Q: The target is a carrier domain-containing protein from Emticicia, and the binder is a nanobody, numbered here straight along its chain.

Target sequence: MEGNTAKMYTCFEEMGIPSNSLKDSAHLTRDLGLDSLDVTDLVLRLESMYNTSIPDTDWNKFQTIKDIKTYLNQTMLVPA

Starting nanobody: QVQLVESGGGLVQAGDSLTLSCAASGRTFSINAMGWFRQHPGKEREFVASIISRGGRIYYADSVKGRFTISRDDVKNMVYLQMNSLKPEDTAVYYCAARVASDTGGEWIFEKYWGQGTQVTVSS

Folding the sequences together gives this model.
Amino acid sequence: MEGNTAKMYTCFEEMGIPSNSLKDSAHLTRDLGLDSLDVTDLVLRLESMYNTSIPDTDWNKFQTIKDIKTYLNQTMLVPA
Amino acid sequence: QVQLVESGGGLVQAGDSLTLSCAASGRTFSINAMGWFRQHPGKEREFVASIISRGGRIYYADSVKGRFTISRDDVKNMVYLQMNSLKPEDTAVYYCAARVASDTGGEWIFEKYWGQGTQVTVSS
């Protein structure tokens, strides 16, 4: 569980987004300023890190940092 | 709407090389990324490689790094997977995927499109 959260923070750091802006309520587009390519890049990073496919029905739920944390914890993803 | 057609699969020997191609058609200007996944018998689809449209950033699964190369031809809307040093463990159905984003008045809608798959069989 903590490993999944740590991996998520690493993804955002590599995208140039400071970890102190990543509170649970932060909205990916409204608060963090990500465009659709940025959100796509995030999903590609997660698919690579977890050796998996993330369906579009799950992507469309990624609006806040909390949504991503919940997804990673609920799916029990194991880092590659 | 995006349509994807894979080609180039087949039966090869361990150590051989093979190139898969994926042709995208339809609303291709909306494609943010393309990639390859594979499905072993009885398992879920697993990630193989992907490339994002802006900047060309590329991601690979650890099991294929150094052996597989993804590339893109933006003019033809093609993505390729060059597979070298093939192993029996690479035997799978390989699927091309495209990731599309649309703006519907301030919300992004994301869609993932799949090809029908191409079989790669690597015999020892």

All the structures and binding outcomes discussed here come from computer modelling of the interface; none has been measured. The first design combines N32D + R57K + Y59R. What do those mutations replace?

A: Asn32, in CDR1, hydrogen-bonds to the target's Ser36 and Thr40 and lies against Leu37. In CDR2, Arg57 forms a salt bridge with the target's Asp41 but sits close to Arg45, a like charge. Tyr59, also in CDR2, hydrogen-bonds to Asp41 and Arg45 and rests on Leu44, Arg45 and Ser48.

The trio is expected to be a weaker binder, so the starting nanobody remains the best design so far. The model gives no reliable placement for the new side chains. One plausible factor is charge: Asp32 brings a negative group towards an acidic stretch of the target, while Arg59 brings a positive one towards Arg45. The three changes can't be separated.

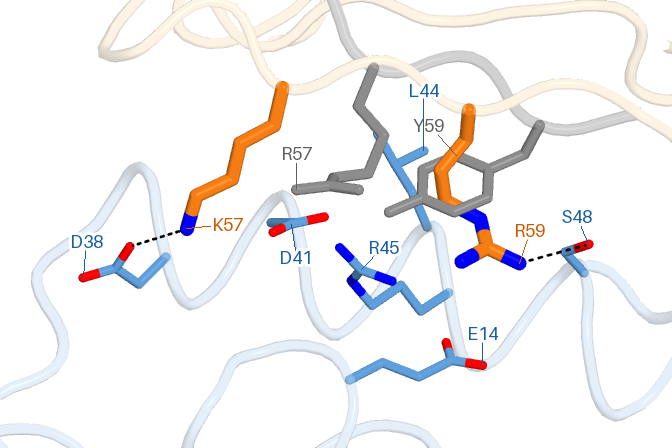
Y59R and R57K in close-up, with the old side chains in gray, the new ones in orange and target residues including Asp38, Asp41, Leu44 and Arg45 in blue. Throughout, dashed lines are the polar contacts of just the one model drawn; the text goes by what most predictions agree on, which may be fewer bonds.

Q: Next is a single mutation in CDR3, F110Y. It keeps the aromatic ring and adds a hydroxyl. What does Phe110 do?

A: Its side chain lies against the target's Ser36, Val39 and Trp59, and its backbone hydrogen-bonds to Asn60.

Predicted binding is much weaker, and Phe110 stays. The interface can't be modelled with confidence, so there are no new contacts to read, and the old ones don't explain why so small a change should cost so much.

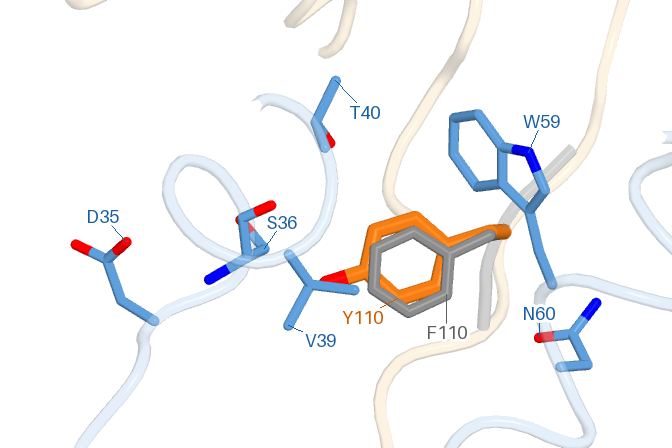
F110Y laid onto the earlier design's pose, near the target's Ser36, Val39, Trp59 and Asn60.

Q: What about I51Q + R54S + F110W, again made on the starting nanobody?

A: Ile51, in CDR2, makes only slight contact with the target's Leu44. Its neighbour Arg54 does more, with salt bridges to Asp35 and Asp38 and contact with Leu37. Phe110 fills the same place as before, against Ser36, Val39 and Trp59.

This combination is predicted to be severely damaging, and the best design so far is unchanged. Again the model can't settle on a placement. Serine has no charge with which to answer Asp35 and Asp38, which may contribute, but the other two mutations could matter as much.

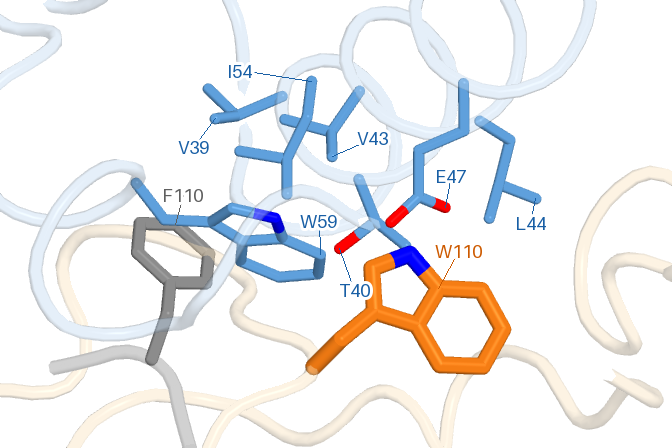
F110W laid onto the earlier design's pose, with Val39, Leu44 and Trp59 among the target residues drawn.

Q: The next design stays in CDR3: W108N + E111H + K112H. What is being given up?

A: Trp108 lies against the target's Ser36. Glu111 only grazes Asp56. Lys112 is much busier: it forms a salt bridge with Glu47, hydrogen-bonds to Ser53 and touches Asp56, while its backbone also hydrogen-bonds to Asp56.

Computed binding goes down sharply, and the mutations are dropped. No dependable contacts can be listed for the new residues. Replacing tryptophan with small, polar asparagine removes a broad aromatic surface, which is one likely loss, though the two histidines may share the blame.

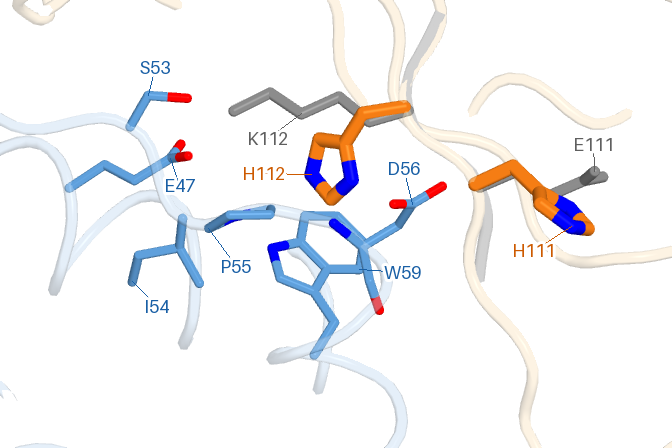
K112H and E111H laid onto the earlier design's pose, beside the target's Glu47, Ser53 and Asp56.

Q: Now R54N + R99K + E107L, still on the starting nanobody. One of these keeps its charge and two lose it.

A: Arg54 holds its salt bridges to the target's Asp35 and Asp38. Arg99, in CDR3, touches Thr40 and forms a salt bridge with Glu47. Glu107, also in CDR3, has only a glancing contact with Gln63.

The design is expected to be a far weaker binder, so none of the three is kept. Its interface isn't modelled confidently either. Asparagine is neutral, so the loss of attraction to the two aspartates is a reasonable suspect, but the design doesn't test it alone.

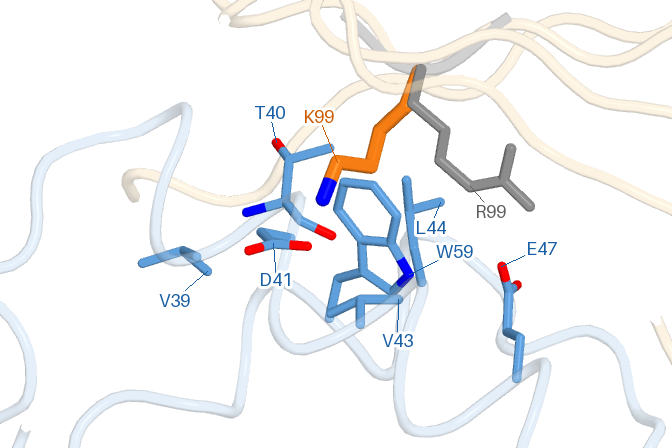
R99K laid onto the earlier design's pose, with the target's Thr40, Glu47 and Trp59 nearby.

Q: The next combination is N32F + W108A + F110Q. How does it change the character of the surface?

A: It puts an aromatic residue where Asn32 hydrogen-bonds to Ser36 and Thr40, and it removes aromatic residues from two CDR3 positions: Trp108, against Ser36, and Phe110, against Ser36, Val39 and Trp59.

Predicted binding is much weaker, and the starting nanobody is still the best design so far. The new contacts can't be read with any confidence. The swap probably hurts by trading polar for greasy at 32 and giving up hydrophobic surface at 108 and 110, but the share of each is unknown.

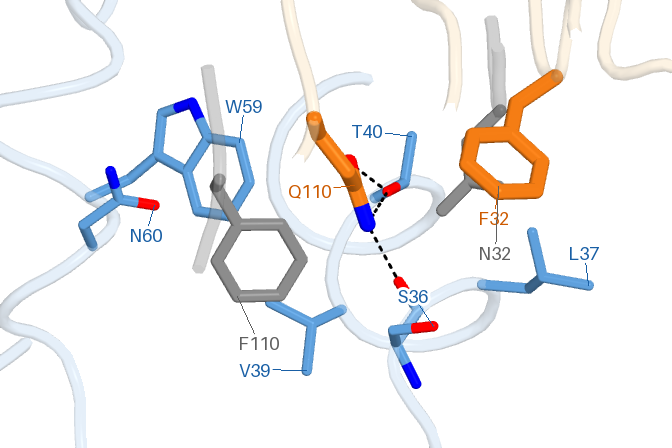
F110Q and N32F in close-up, near the target's Ser36, Leu37, Val39, Thr40 and Trp59.

Q: E111K is tried by itself. It reverses the charge at a CDR3 position that makes little contact. What happens?

A: Glu111 sits at the edge of the interface, just brushing the target's Asp56.

The mutation is predicted to be advantageous, and E111K is carried forward into the best design so far. Lys111 touches Asp56 as lightly as Glu111 did. The likely gain is electrostatic: a positive charge near an aspartate replaces a negative one.

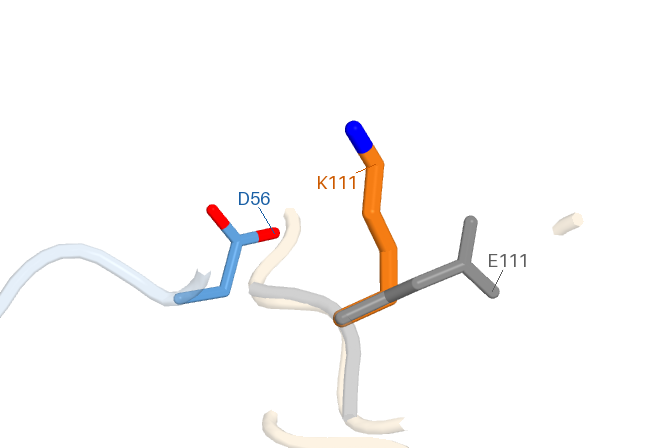
E111K in close-up, beside the target's Asp56.

Q: With Lys111 in place, R57S is tried next. What does Arg57 contribute in this version?

A: Its listed interaction is an unfavorable one, the nearby like charge of the target's Arg45. The salt bridge to Asp41 seen in the starting nanobody no longer appears.

The mutation is predicted to be tolerated, with binding about the same, so Arg57 is retained. Ser57 makes only slight contact with Asp41 and Arg45. Elsewhere, the binder's Glu107 gains a hydrogen bond to Gln63 while Arg54 loses its salt bridge to Asp35. Removing a charge that sat near another positive one may offset whatever the arginine offered.

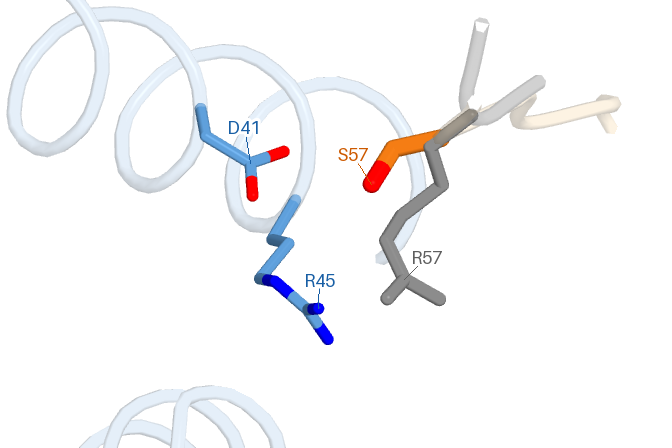
R57S in close-up, with the target's Asp41 and Arg45.

Q: Position 110 comes up again, this time with F110L alone on the design carrying Lys111. Does the aromatic ring matter?

A: Phe110 here touches the target's Ser36, Val39, Trp59 and Asn60, and its backbone hydrogen-bonds to Asn60.

Computed binding stays about level, and phenylalanine is kept. Leu110 rests on Val39, Val43 and Trp59 and keeps the backbone hydrogen bond. Around it, Gly106 gains a backbone hydrogen bond to Thr29, and Trp108 touches Thr29 and hydrogen-bonds to the backbone of Leu34, while Asn32 loses a hydrogen bond to Ser36. Leucine is also hydrophobic, which probably lets it stand in for phenylalanine here.

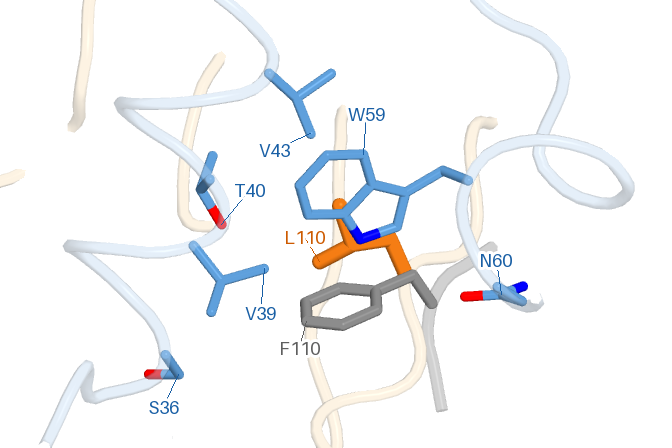
F110L in close-up, among the target's Val39, Val43, Trp59 and Asn60.

Q: A33I enlarges a small side chain in CDR1. What is Ala33 next to?

A: It lies against the target's Leu44, in the middle of a helix.

The mutation is predicted to be badly damaging, and Ala33 stays. The model offers no trustworthy arrangement for Ile33. Both residues are hydrophobic, so size is the more likely problem: there may be no room for the bulkier side chain.

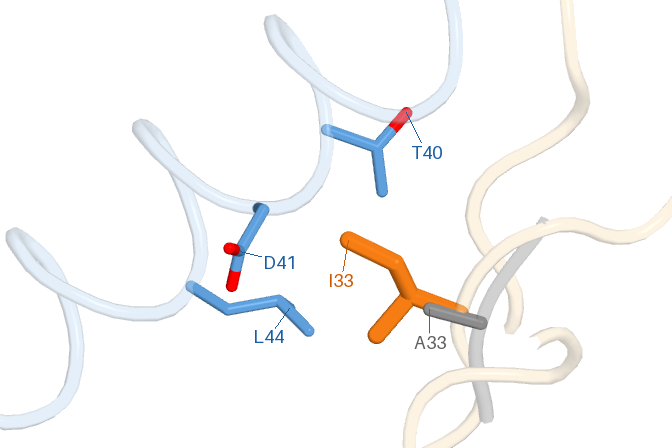
A33I laid onto the earlier design's pose, near the target's Thr40, Asp41 and Leu44.

Q: The next design changes three CDR3 residues at once: R99V + W108F + K112Q. Two positive charges go, and one aromatic replaces another.

A: In the best design so far, Arg99 touches the target's Thr40, Leu44 and Trp59 and pairs with Glu47. Trp108 lies against Ser36. Lys112 also pairs with Glu47, and it hydrogen-bonds to Ser53 and to the backbone of Ile54.

The trio is expected to be a stronger binder, and all three mutations are carried forward. Val99 now touches only Trp59. Phe108 reaches Thr29, Asp35 and Ser36. Gln112 hydrogen-bonds to the backbone of Ile54 and Asp56 and touches Pro55 and Asp56. Both salt bridges to Glu47 are gone, along with a few contacts made by Phe47, Ile52 and Phe110. The wider reach of Phe108 may help, but the gain belongs to the group.

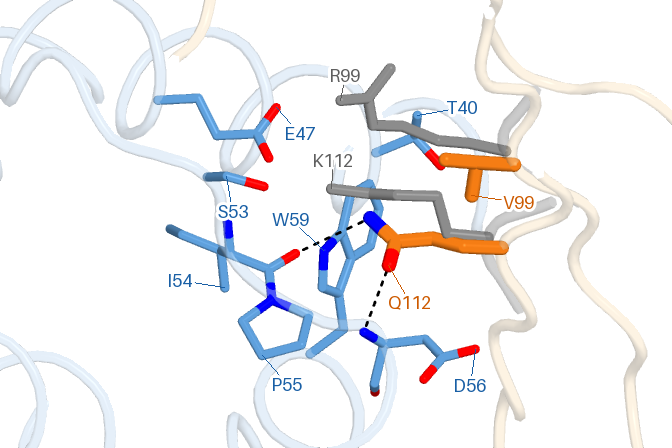
K112Q and R99V in close-up, with the target's Glu47, Ile54, Asp56 and Trp59 among the residues drawn.

Q: I52L is a subtle change in CDR2, made on that new best design. What does it alter?

A: Ile52 lies against the target's Leu37 and Asp41.

Predicted binding is essentially unchanged, so isoleucine remains. Leu52 keeps both contacts and adds Thr40, while Phe47 loses its contact with Glu47 and Arg54 its salt bridge to Asp35. The two side chains are similar in size and greasiness, which fits the neutral result.

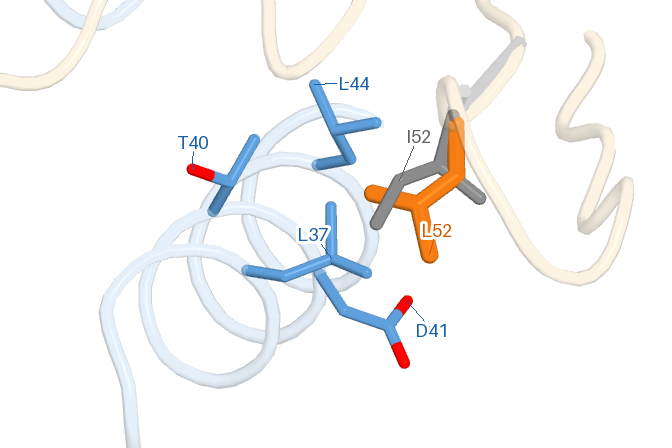
I52L in close-up, near the target's Leu37, Thr40 and Asp41.

Q: And N32S, alone at the CDR1 position that has so far changed only in company?

A: Asn32 still hydrogen-bonds to the target's Ser36 and Thr40 and touches Leu37.

The mutation is predicted to be tolerated, with no clear gain, and Asn32 is retained. Ser32 keeps a hydrogen bond to Thr40 but loses those to Ser36, and Ile52 no longer touches Leu37. Serine is smaller but still polar, which may be enough here.

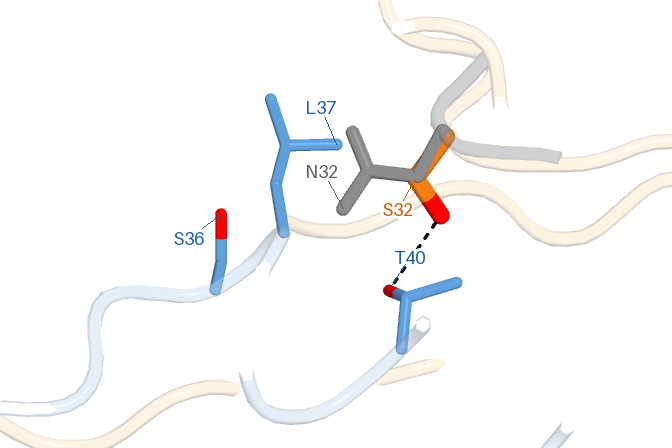
N32S in close-up, beside the target's Ser36, Leu37 and Thr40.

Q: What about N32F + R57E + F110T?

A: The residues replaced are Asn32, with its hydrogen bonds to Ser36 and Thr40; Arg57, close to the like-charged Arg45; and Phe110, against Ser36, Val39 and Trp59.

Computed binding goes down by a large margin, and the best design so far stands. No clear interface emerges from the model. Threonine offers much less hydrophobic surface than phenylalanine, a probable weakness at 110, though the mutations at 32 and 57 can't be cleared.

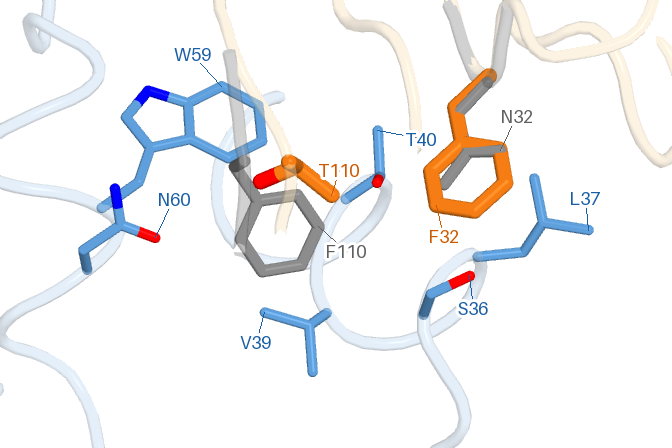
F110T and N32F laid onto the earlier design's pose, near the target's Ser36, Val39, Thr40 and Trp59.

Q: Then S50P + F110W + K111S, which touches both CDR2 and CDR3?

A: Ser50 lies against the target's Leu44, Phe110 holds its usual place, and Lys111 lightly touches Asp56.

This design is expected to be a far weaker binder, and its mutations are discarded. Yet most contacts survive: Pro50 still touches Leu44, Ser111 still brushes Asp56, and Trp110 keeps phenylalanine's contacts while adding a hydrogen bond to Thr40. The losses are Ala33 against Leu44 and Phe37 against Glu47 and Ser53. These contacts don't explain so large a drop.

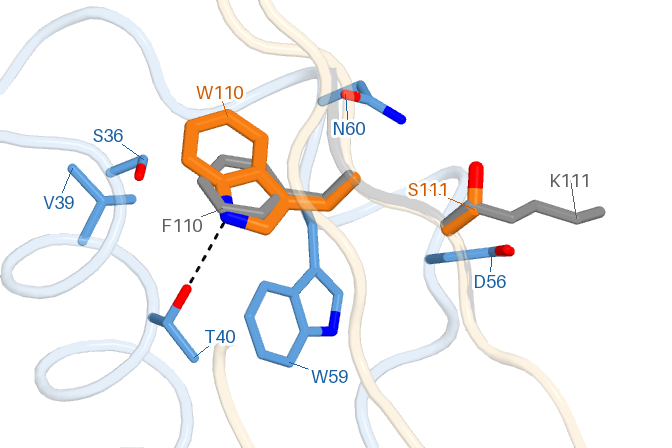
F110W and K111S in close-up, with the target's Ser36, Val39, Asp56 and Trp59 among the residues drawn.

Q: The next design is I51Y + F110Y + Q112K. It brings back tyrosine at 110 and lysine at 112.

A: Ile51 has only a marginal contact with the target's Leu44. Phe110 lies against Ser36, Val39 and Trp59. Gln112 hydrogen-bonds to the backbone of Ile54 and Asp56.

Predicted binding is stronger, and all three mutations are adopted. Tyr51 still hardly meets Leu44, and Tyr110 reproduces phenylalanine's contacts. Lys112 regains its salt bridge to Glu47 and hydrogen bond to Ser53 and keeps its bond to the backbone of Ile54. Phe47 also gains contact with Asn51 and Thr52. The restored charge pairing may help, but no single mutation can claim the gain, and the contacts don't show why Tyr110 is accepted here when F110Y alone was not.

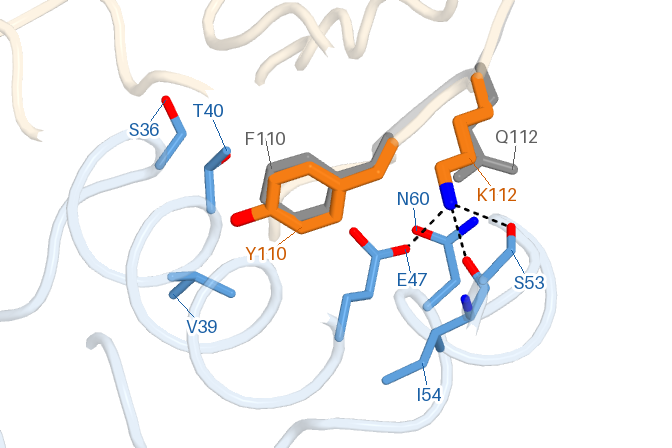
F110Y and Q112K in close-up, near the target's Ser36, Val39, Glu47, Ser53 and Ile54.

Q: Which design is the overall best, and how does it differ from the start?

A: It is this last one, which carries I51Y + R99V + W108F + F110Y + E111K. Position 112 is lysine again, as at the start. Its predicted binding is far stronger than the starting nanobody's.

Best design: QVQLVESGGGLVQAGDSLTLSCAASGRTFSINAMGWFRQHPGKEREFVASYISRGGRIYYADSVKGRFTISRDDVKNMVYLQMNSLKPEDTAVYYCAAVVASDTGGEFIYKKYWGQGTQVTVSS

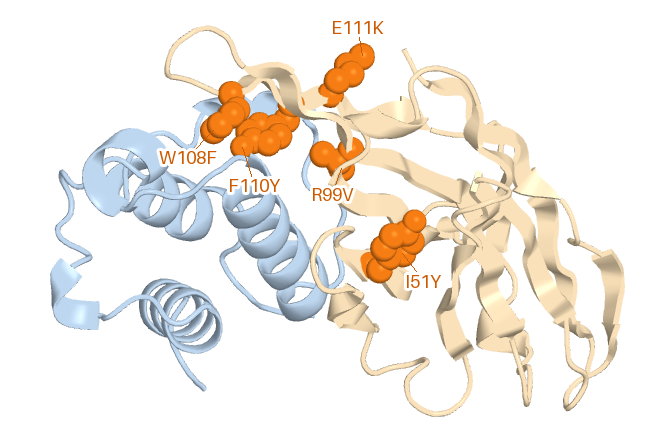
The whole complex of the final design, with the target in pale blue, the binder in pale orange and the side chains that differ from the start as orange spheres.

Q: So what does this target want from a binder?

A: The predictions favor a polar residue at 32, facing Ser36 and Thr40; asparagine and serine both serve. Position 33 needs to stay small beside Leu44, and position 52 accepts either isoleucine or leucine.

At 54, arginine suits Asp35 and Asp38, and the designs that lost it did poorly, though always with other changes. Tyr59 is worth keeping for its contacts with Asp41, Leu44 and Arg45, but its replacement was never tested alone. Arg57 looks dispensable, since serine is tolerated.

In CDR3, position 108 seems to favor an aromatic: phenylalanine appears in a stronger design, alanine and asparagine only in weaker ones. Position 110 calls for a largely hydrophobic side chain against Val39 and Trp59. Leucine is tolerated there, tyrosine depends on its surroundings, and tryptophan, glutamine and threonine appear only in weaker combinations. A positive charge at 99 isn't essential, as valine shows.

Lysine at 111, near Asp56, has the clearest support, because it was tested alone. Lysine at 112 can pair with Glu47, though glutamine also appears in an improved design. The main things to avoid are bulk at 33, lost hydrophobic surface at 108 and 110, and negative charge near Asp56.